Researcher: The target is the NAC transcription factor from Jatropha curcas, and the binder is a 75-residue minibinder.
Target sequence: MAGEVGYRFCPNDEELVNHFLKLKMLGHDDQVSRIPEIDVLTVEPWDIPSMMPNNSNDGVWYFFCRRNHNGQRLHRTTNVGFWKTIGKTLKIKDIATKQILVFYQNGANGRVRTNWIMHEYNPTFDFPVQSDYVLCKLRQMPEDNNL
Starting binder, the first working design: MKEEFELILKEVKSIMKYYKDDPEKALKKIKKILEENSDDDEVLNEIINIVDEFVEDNGLEDEFIYILIDFFADD

Here is the predicted structure of the unmutated complex.
Amino acid sequence: MAGEVGYRFCPNDEELVNHFLKLKMLGHDDQVSRIPEIDVLTVEPWDIPSMMPNNSNDGVWYFFCRRNHNGQRLHRTTNVGFWKTIGKTLKIKDIATKQILVFYQNGANGRVRTNWIMHEYNPTFDFPVQSDYVLCKLRQMPEDNNL
Amino acid sequence: MKEEFELILKEVKSIMKYYKDDPEKALKKIKKILEENSDDDEVLNEIINIVDEFVEDNGLEDEFIYILIDFFADD
Repeated sequence: MAGEVGYRFCPNDEELVNHFLKLKMLGHDDQVSRIPEIDVLTVEPWDIPSMMPNNSNDGVWYFFCRRNHNGQRLHRTTNVGFWKTIGKTLKIKDIATKQILVFYQNGANGRVRTNWIMHEYNPTFDFPVQSDYVLCKLRQMPEDNNL
Repeated sequence: MKEEFELILKEVKSIMKYYKDDPEKALKKIKKILEENSDDDEVLNEIINIVDEFVEDNGLEDEFIYILIDFFADD
């Protein structure tokens, strides 16, 4: 009983953007320290969980990533695969957009779809910001026996 | 075309309202509407956009992602 806290970190899309991403972009790093910053150029999805300060078994991991001002955003290609968007960009009220991406791994006979999913949140705030970040929610979906 | 589109969205909203206490059944019915409109990306994406909050509120993100994979992802 001692040392256990009865809740888990499960922010919804609005909370992720309107609180965490907004404060991060305003430079209030100390207020959003629960969500680490990761430089994810060429990092494989299965390596990201070990880079997190906490080891949640929920299969959901949150991190910030800087945008590249040279026209490159999040690097979509890794050493062994690539992220591909599914569907169109979704709106989160008037404060952000969300893209959903699936990781594909290169194989001997072409690409293989994995169970790694990324939600990428891009702010559409209408005010000056201190820094330019995206918020990423990484998920590992329950395995489909048909894979 | 715009009039038919609005009717489809109205149907999706009615399903979410009527089955708010059985959201898995609502999503199953919405999946059928997506299948019936699978050749019209604009309709598909607008349905997905209005359903996204319902899915989140009812804890159906995994089921919804699998639906998106079926419609948009390559093998």
The structures here are computed, and so is every change in binding; none of it comes from a measurement. The first round makes two substitutions in the binder's helix 3, N45D and N49K. What happens?

Modeller: Predicted affinity falls sharply, so the working design stays as it is. In that design, the side chains of N45 and N49 hydrogen-bond to the backbone of the target's K88 and K91, and N45 also lies against K88. The variant has no dependable predicted pose, so its new contacts can't be read. One inference is that N49K sets a positive charge beside the positive K91. The pair can't be separated, so N45D may share the blame.

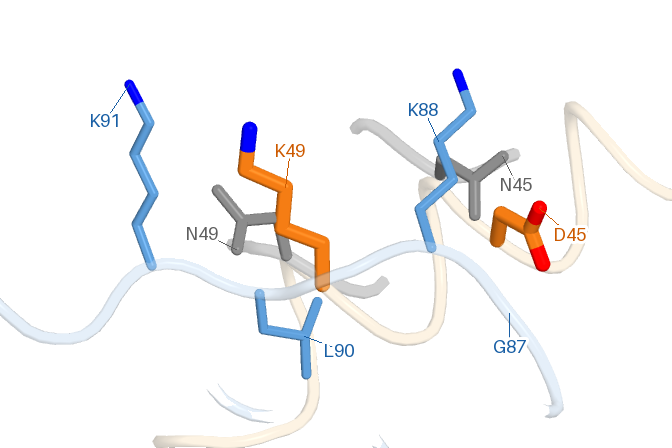
N45D and N49K in close-up, with the old side chains gray, the new ones orange and the target's G87, K88, L90 and K91 blue. These views use one predicted model apiece and draw its polar contacts as dashes; the text follows the consensus of the predictions, so the two can differ.

Researcher: Now E56D in helix 3 with Y66E in helix 4?

Modeller: Predicted affinity falls, and neither substitution is kept. E56 touches the target's N12 and D13 and hydrogen-bonds to D13's backbone, despite the like charge there. Y66 covers M141 and reaches the backbone of P142 with its side chain. No trustworthy pose replaces these contacts. E56D only shortens an acid, whereas Y66E brings a negative charge towards the target's acidic D144, which may repel it. That is inference, not a separate test.

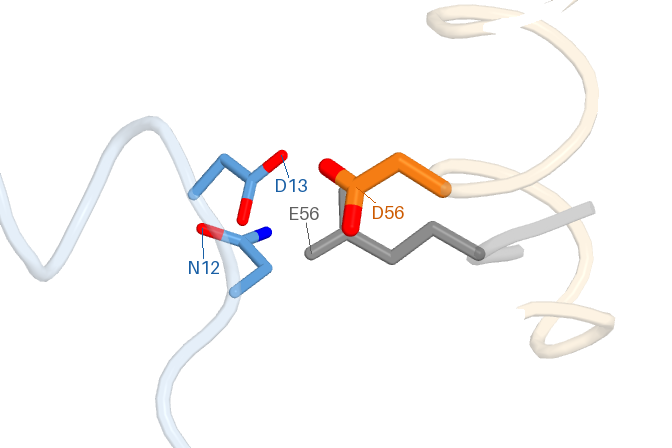
E56D beside the target's N12 and D13.

Researcher: What about Y66M, joined by L7I in helix 1?

Modeller: This pair also lowers predicted affinity, and the working design is unchanged. L7 has no steady contact with the target, so the interface offers no reason for L7I to matter. Y66 does have a role, at M141 and P142. Methionine is greasy enough for M141 but has no hydroxyl to hydrogen-bond with P142's backbone, a likely cost. The variant's own pose is too uncertain to confirm it.

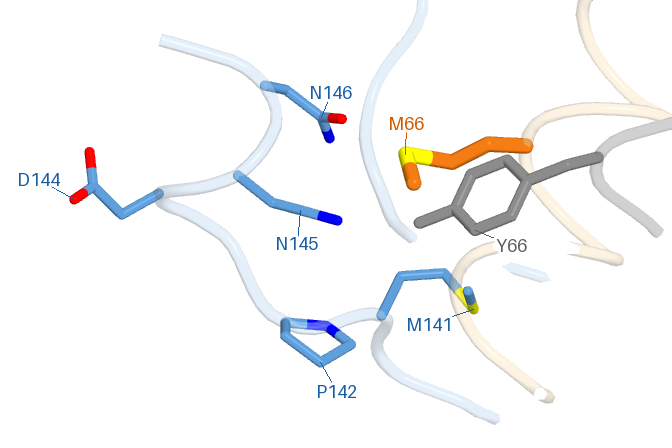
Y66M near the target's M141, P142, D144, N145 and N146.

Researcher: Next, I65E and L68M, both in helix 4?

Modeller: The drop in predicted affinity is large, and both are set aside. I65 nestles against the target's I117, R139 and M141, while L68 only grazes I86 and I100. The model gives no reliable placement for the new side chains. I65E puts a charge where a greasy side chain meets I117 and M141, which plausibly costs more than any attraction to R139 returns. L68M, greasy for greasy, is a milder change, but it isn't tested alone here.

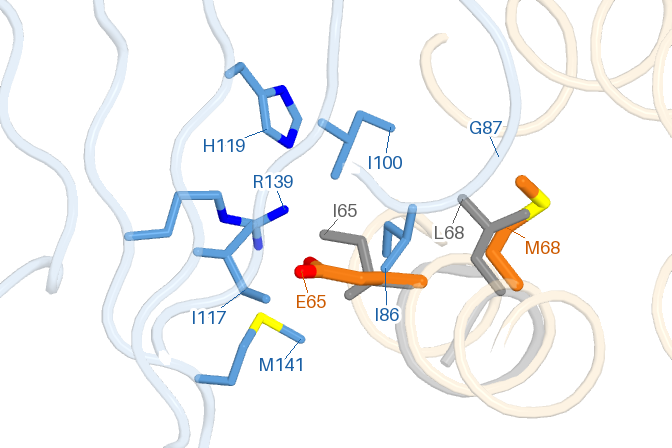
I65E and L68M laid onto the earlier design's pose, near the target's I86, G87, I100, I117, H119, R139 and M141.

Researcher: And E56R with F72L?

Modeller: Predicted affinity falls steeply, and the working design keeps E56 and F72. E56 holds N12 and D13, and F72, near the end of helix 4, covers I86 and G87. A positive charge near D13 might look attractive, yet the prediction goes the other way. F72L also gives up an aromatic ring. With no confident pose, the contacts don't show which change does the harm.

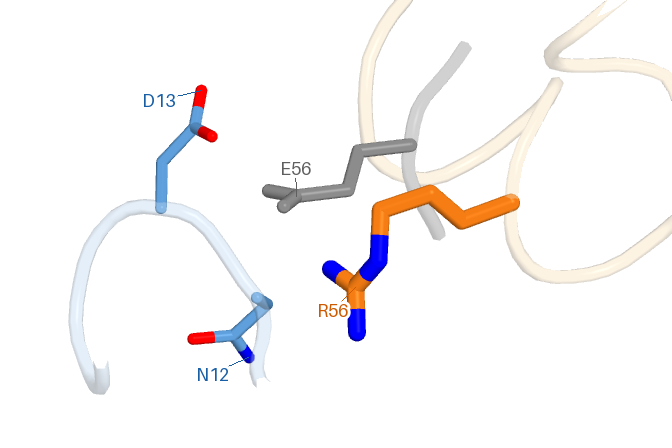
E56R beside the target's N12 and D13.

Researcher: Suppose I65T and Y66M go in together?

Modeller: That brings another large fall in predicted affinity, and neither is carried forward. I65 supplies greasy contact with I117, R139 and M141; Y66 supplies contact with M141 and a hydrogen bond to P142's backbone. Threonine is smaller and more polar than isoleucine, so it probably covers I117 and M141 less well. Y66M may add to the loss, and no settled pose exists to divide it.

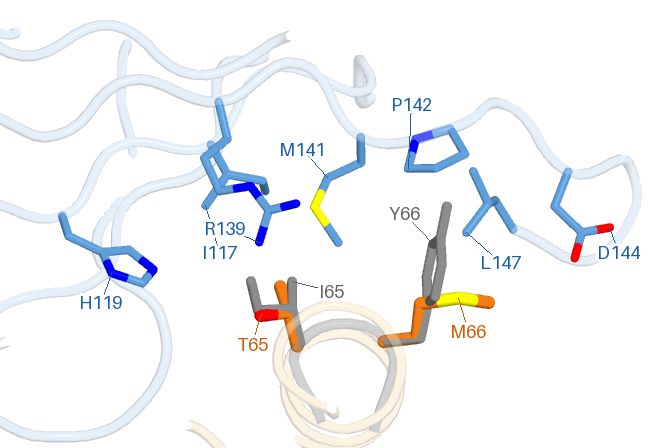
I65T and Y66M near the target's I117, H119, R139, M141, P142, D144 and L147.

Researcher: How does N49S with D62W fare?

Modeller: Much worse: predicted affinity drops a long way, and both original residues stay. N49 hydrogen-bonds to K91's backbone, and D62, early in helix 4, forms a salt bridge with the target's R139 while touching M141. Tryptophan could offer M141 more surface, but it lacks the negative charge that pairs with R139, a probable loss. Serine is also shorter than asparagine, and the variant's pose is too unsure to weigh the two.

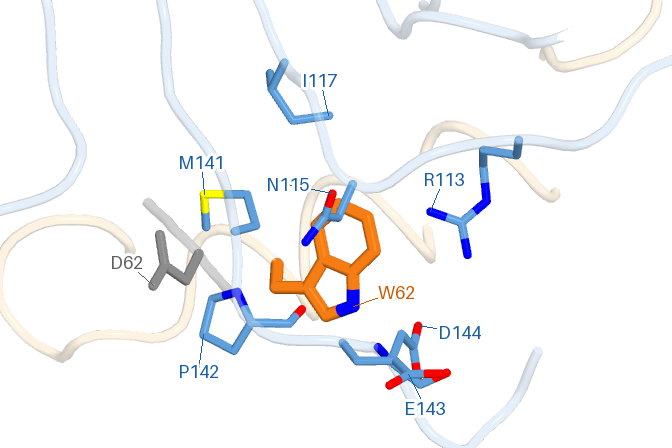
D62W near the target's R113, N115, I117, M141, P142, E143 and D144.

Researcher: And E63M with Y66K, both in helix 4?

Modeller: Predicted affinity hardly moves, so the working design stands. This time the interface is readable. Residue 63 has no steady contact before or after. K66 still covers M141, adds L147 and forms a salt bridge with D144, but the hydrogen bond to P142's backbone is gone. The new charge pairing may roughly offset that loss. Elsewhere, the backbone of D74 gains a hydrogen bond to R113.

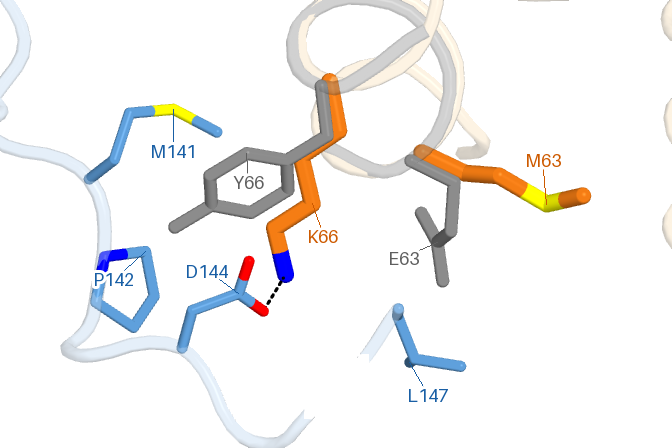
Y66K and E63M near the target's M141, P142, D144 and L147.

Researcher: Back in helix 3, what do E53D and E56Y do?

Modeller: They cut predicted affinity heavily, and neither is adopted. E53 makes only slight contact with the target's K93, and E53D keeps its charge. E56 has more to lose: its contacts with N12 and D13 and its hydrogen bond to D13's backbone. Tyrosine is much bulkier and may not fit that spot, though this is a guess without a dependable pose.

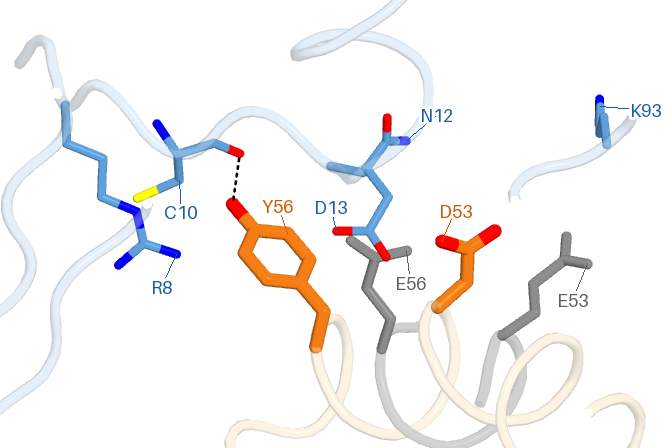
E56Y and E53D near the target's R8, C10, N12, D13 and K93.

Researcher: What if I65L is paired with I69D?

Modeller: Predicted affinity again falls by a large margin, leaving I65 and I69 in place. I65 sits on I117, R139 and M141, and I69, one turn along helix 4, sits on R113. I65L keeps the greasy character but changes the shape. I69D offers R113 an opposite charge, yet gives up greasy surface, which may matter more. No clear pose settles it.

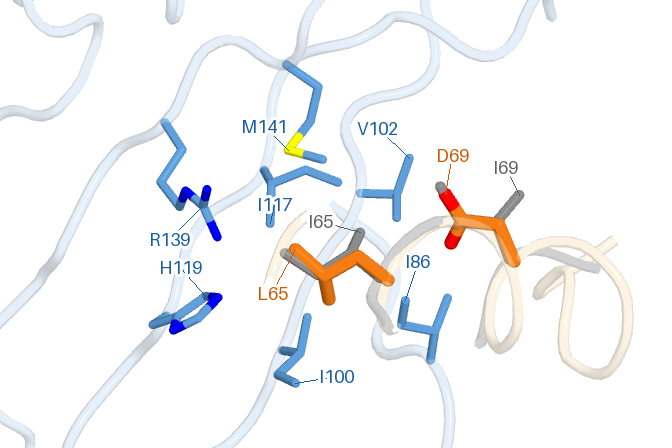
I65L and I69D laid onto the earlier design's pose, near the target's I86, I100, V102, I117, H119, R139 and M141.

Researcher: Then Y66F, with D75W at the binder's tail end?

Modeller: Predicted affinity declines, and the working design does not change. Y66F keeps the ring that can cover M141 but removes the hydroxyl, and with it the side chain's means of hydrogen-bonding to P142's backbone. D75 lies lightly against the target's R111 and R113, so D75W also removes a negative charge near two positive ones. Either loss could contribute; the new pose is unreliable.

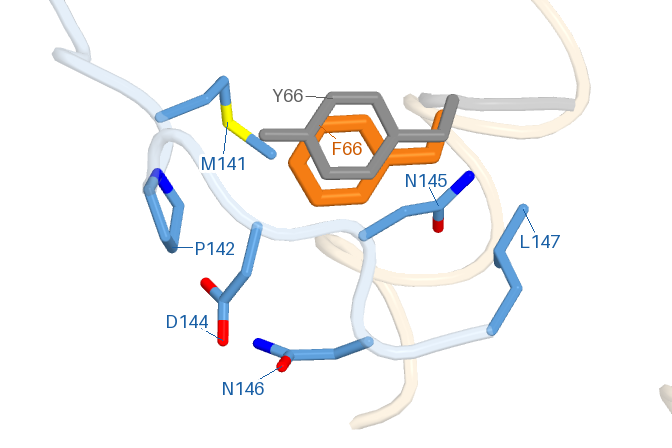
Y66F near the target's M141, P142, D144, N145, N146 and L147.

Researcher: Now N49Q and Y66R?

Modeller: Predicted affinity rises sharply, and both substitutions join the working design. Q49 keeps the hydrogen bond to K91's backbone and now also lies against L90 and K91, as its extra length would allow. R66 keeps both of Y66's roles, covering M141 and hydrogen-bonding to P142's backbone. D74's backbone also gains a hydrogen bond to R113. The two arrive together, so neither can claim the gain.

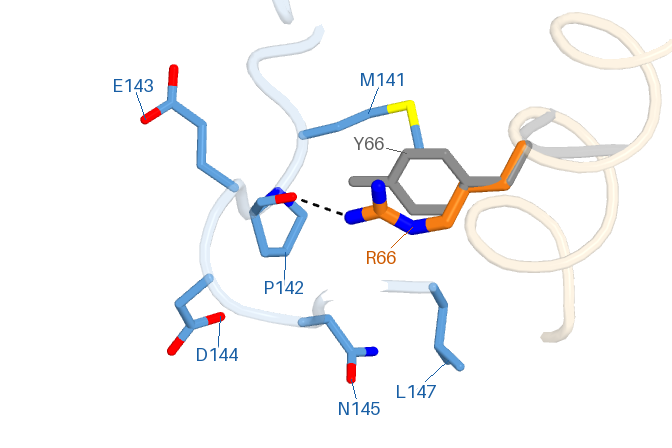
Y66R near the target's M141, P142, E143, D144, N145 and L147.

Researcher: On that new working design, what do D52Q and I65E do?

Modeller: They lower predicted affinity, so D52 and I65 remain. The pose holds, which makes this informative. Q52 touches L90 and hydrogen-bonds to K98, but the salt bridge D52 made with K98 is lost. E65 stays near I117 and M141 and gains H119 and a salt bridge with R139. More contacts, then, without a better prediction: holding a charge among greasy neighbours may cost more than the new pairing repays.

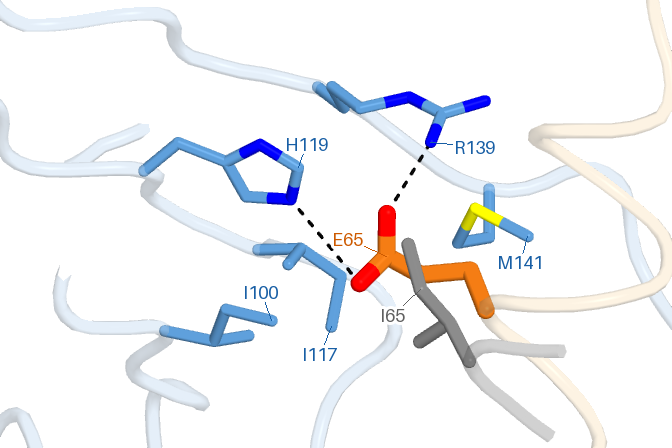
I65E near the target's I100, I117, H119, R139 and M141.

Researcher: And I65E with N45H instead?

Modeller: The predicted loss is large, and the working design keeps N45 and I65. N45's side chain holds K88's backbone, and histidine has a different shape and size, so that hydrogen bond may not survive. I65E again brings charge to the greasy patch at I117 and M141. The pose is not confident, so the shares stay unknown.

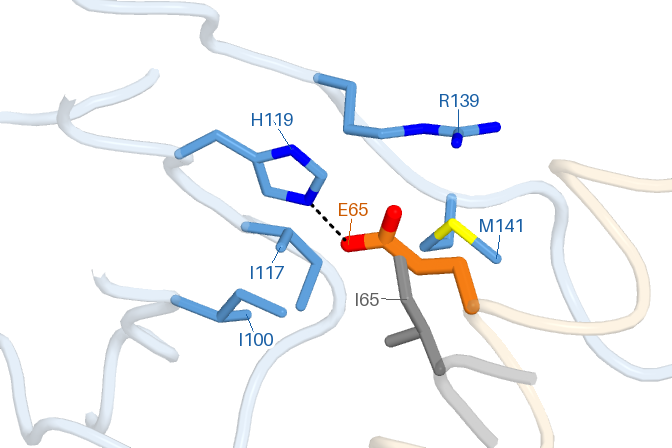
I65E, here combined with N45H, near the target's I100, I117, H119, R139 and M141.

Researcher: What about E56D with L68M?

Modeller: Predicted affinity rises, and both are carried forward. D56 keeps every contact E56 had at N12 and D13, including the hydrogen bond to D13's backbone. M68 now sits firmly on I86 and I100, where L68 only grazed them; its longer, flexible side chain may reach further. E46 also gains a salt bridge with K88, and D52 gains contact with L90. Credit stays with the pair.

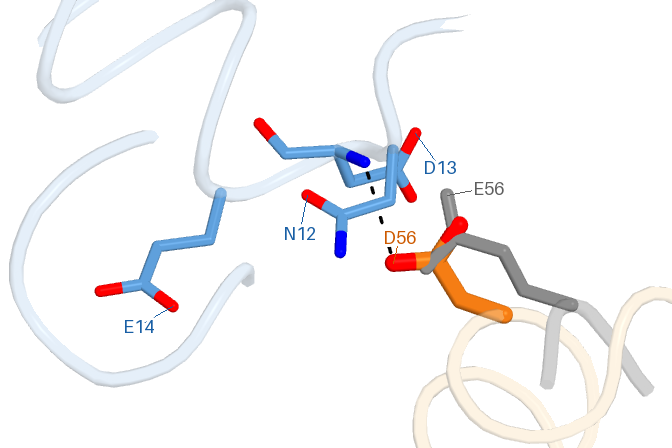
E56D near the target's N12, D13 and E14.

Researcher: On this updated design, E61L and A73D?

Modeller: Predicted affinity falls sharply, and neither enters the working design. E61, at the start of helix 4, forms salt bridges with the target's K137 and R139, which leucine cannot do; that is the likeliest cost. A73 lightly touches I86, Y104 and R113, so A73D might contribute too. The variant's pose is too doubtful to tell.

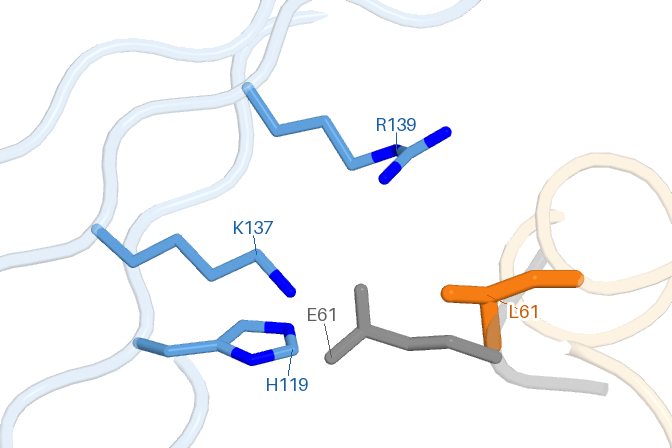
E61L near the target's H119, K137 and R139.

Researcher: Which design stands at the end?

Modeller: The one carrying N49Q, Y66R, E56D and L68M, with predicted affinity far above the start.
Final design: MKEEFELILKEVKSIMKYYKDDPEKALKKIKKILEENSDDDEVLNEIIQIVDEFVDDNGLEDEFIRIMIDFFADD

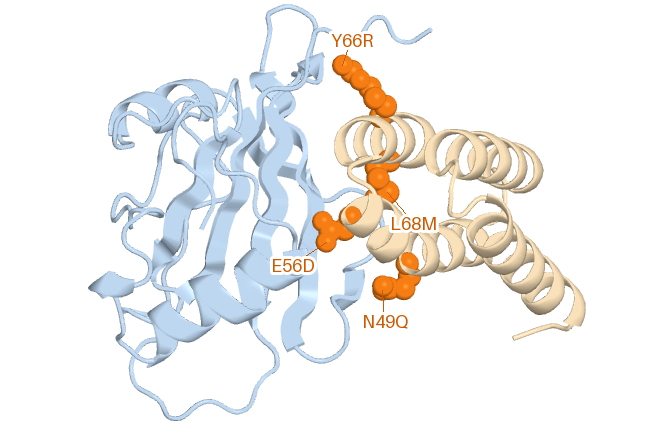
The whole final complex, with the target pale blue, the binder pale orange and the side chains that differ from the start shown as orange spheres.

Researcher: So what does this target want from a binder?

Modeller: The predictions favor a greasy core with polar and charged contacts around it. In helix 4, I65 belongs against I117 and M141: glutamate, threonine and leucine all accompany losses there, though always alongside another change. I69 and F72 seem best left greasy, and M68 suits I86 and I100 in the final design.

Around that core, acids at 52, 61 and 62 answer the target's K98, K137 and R139, and replacing any of them goes with a loss. At 66, arginine does best; it meets M141, P142's backbone and, in the final model, D144. Lysine roughly breaks even, while glutamate, methionine and phenylalanine come with falls.

In helix 3, N45 and Q49 hold the backbone of K88 and K91, so a neutral amide of the right length looks useful at each. Position 56 favors a short acid: aspartate appears in one losing pair and one winning pair, while arginine and tyrosine appear only in losing ones.

What to avoid, then, is charge in the greasy patch, lost acids opposite the target's basic residues, and a negative charge at 66. Since the substitutions come in pairs, each of these lessons is a lead to test singly.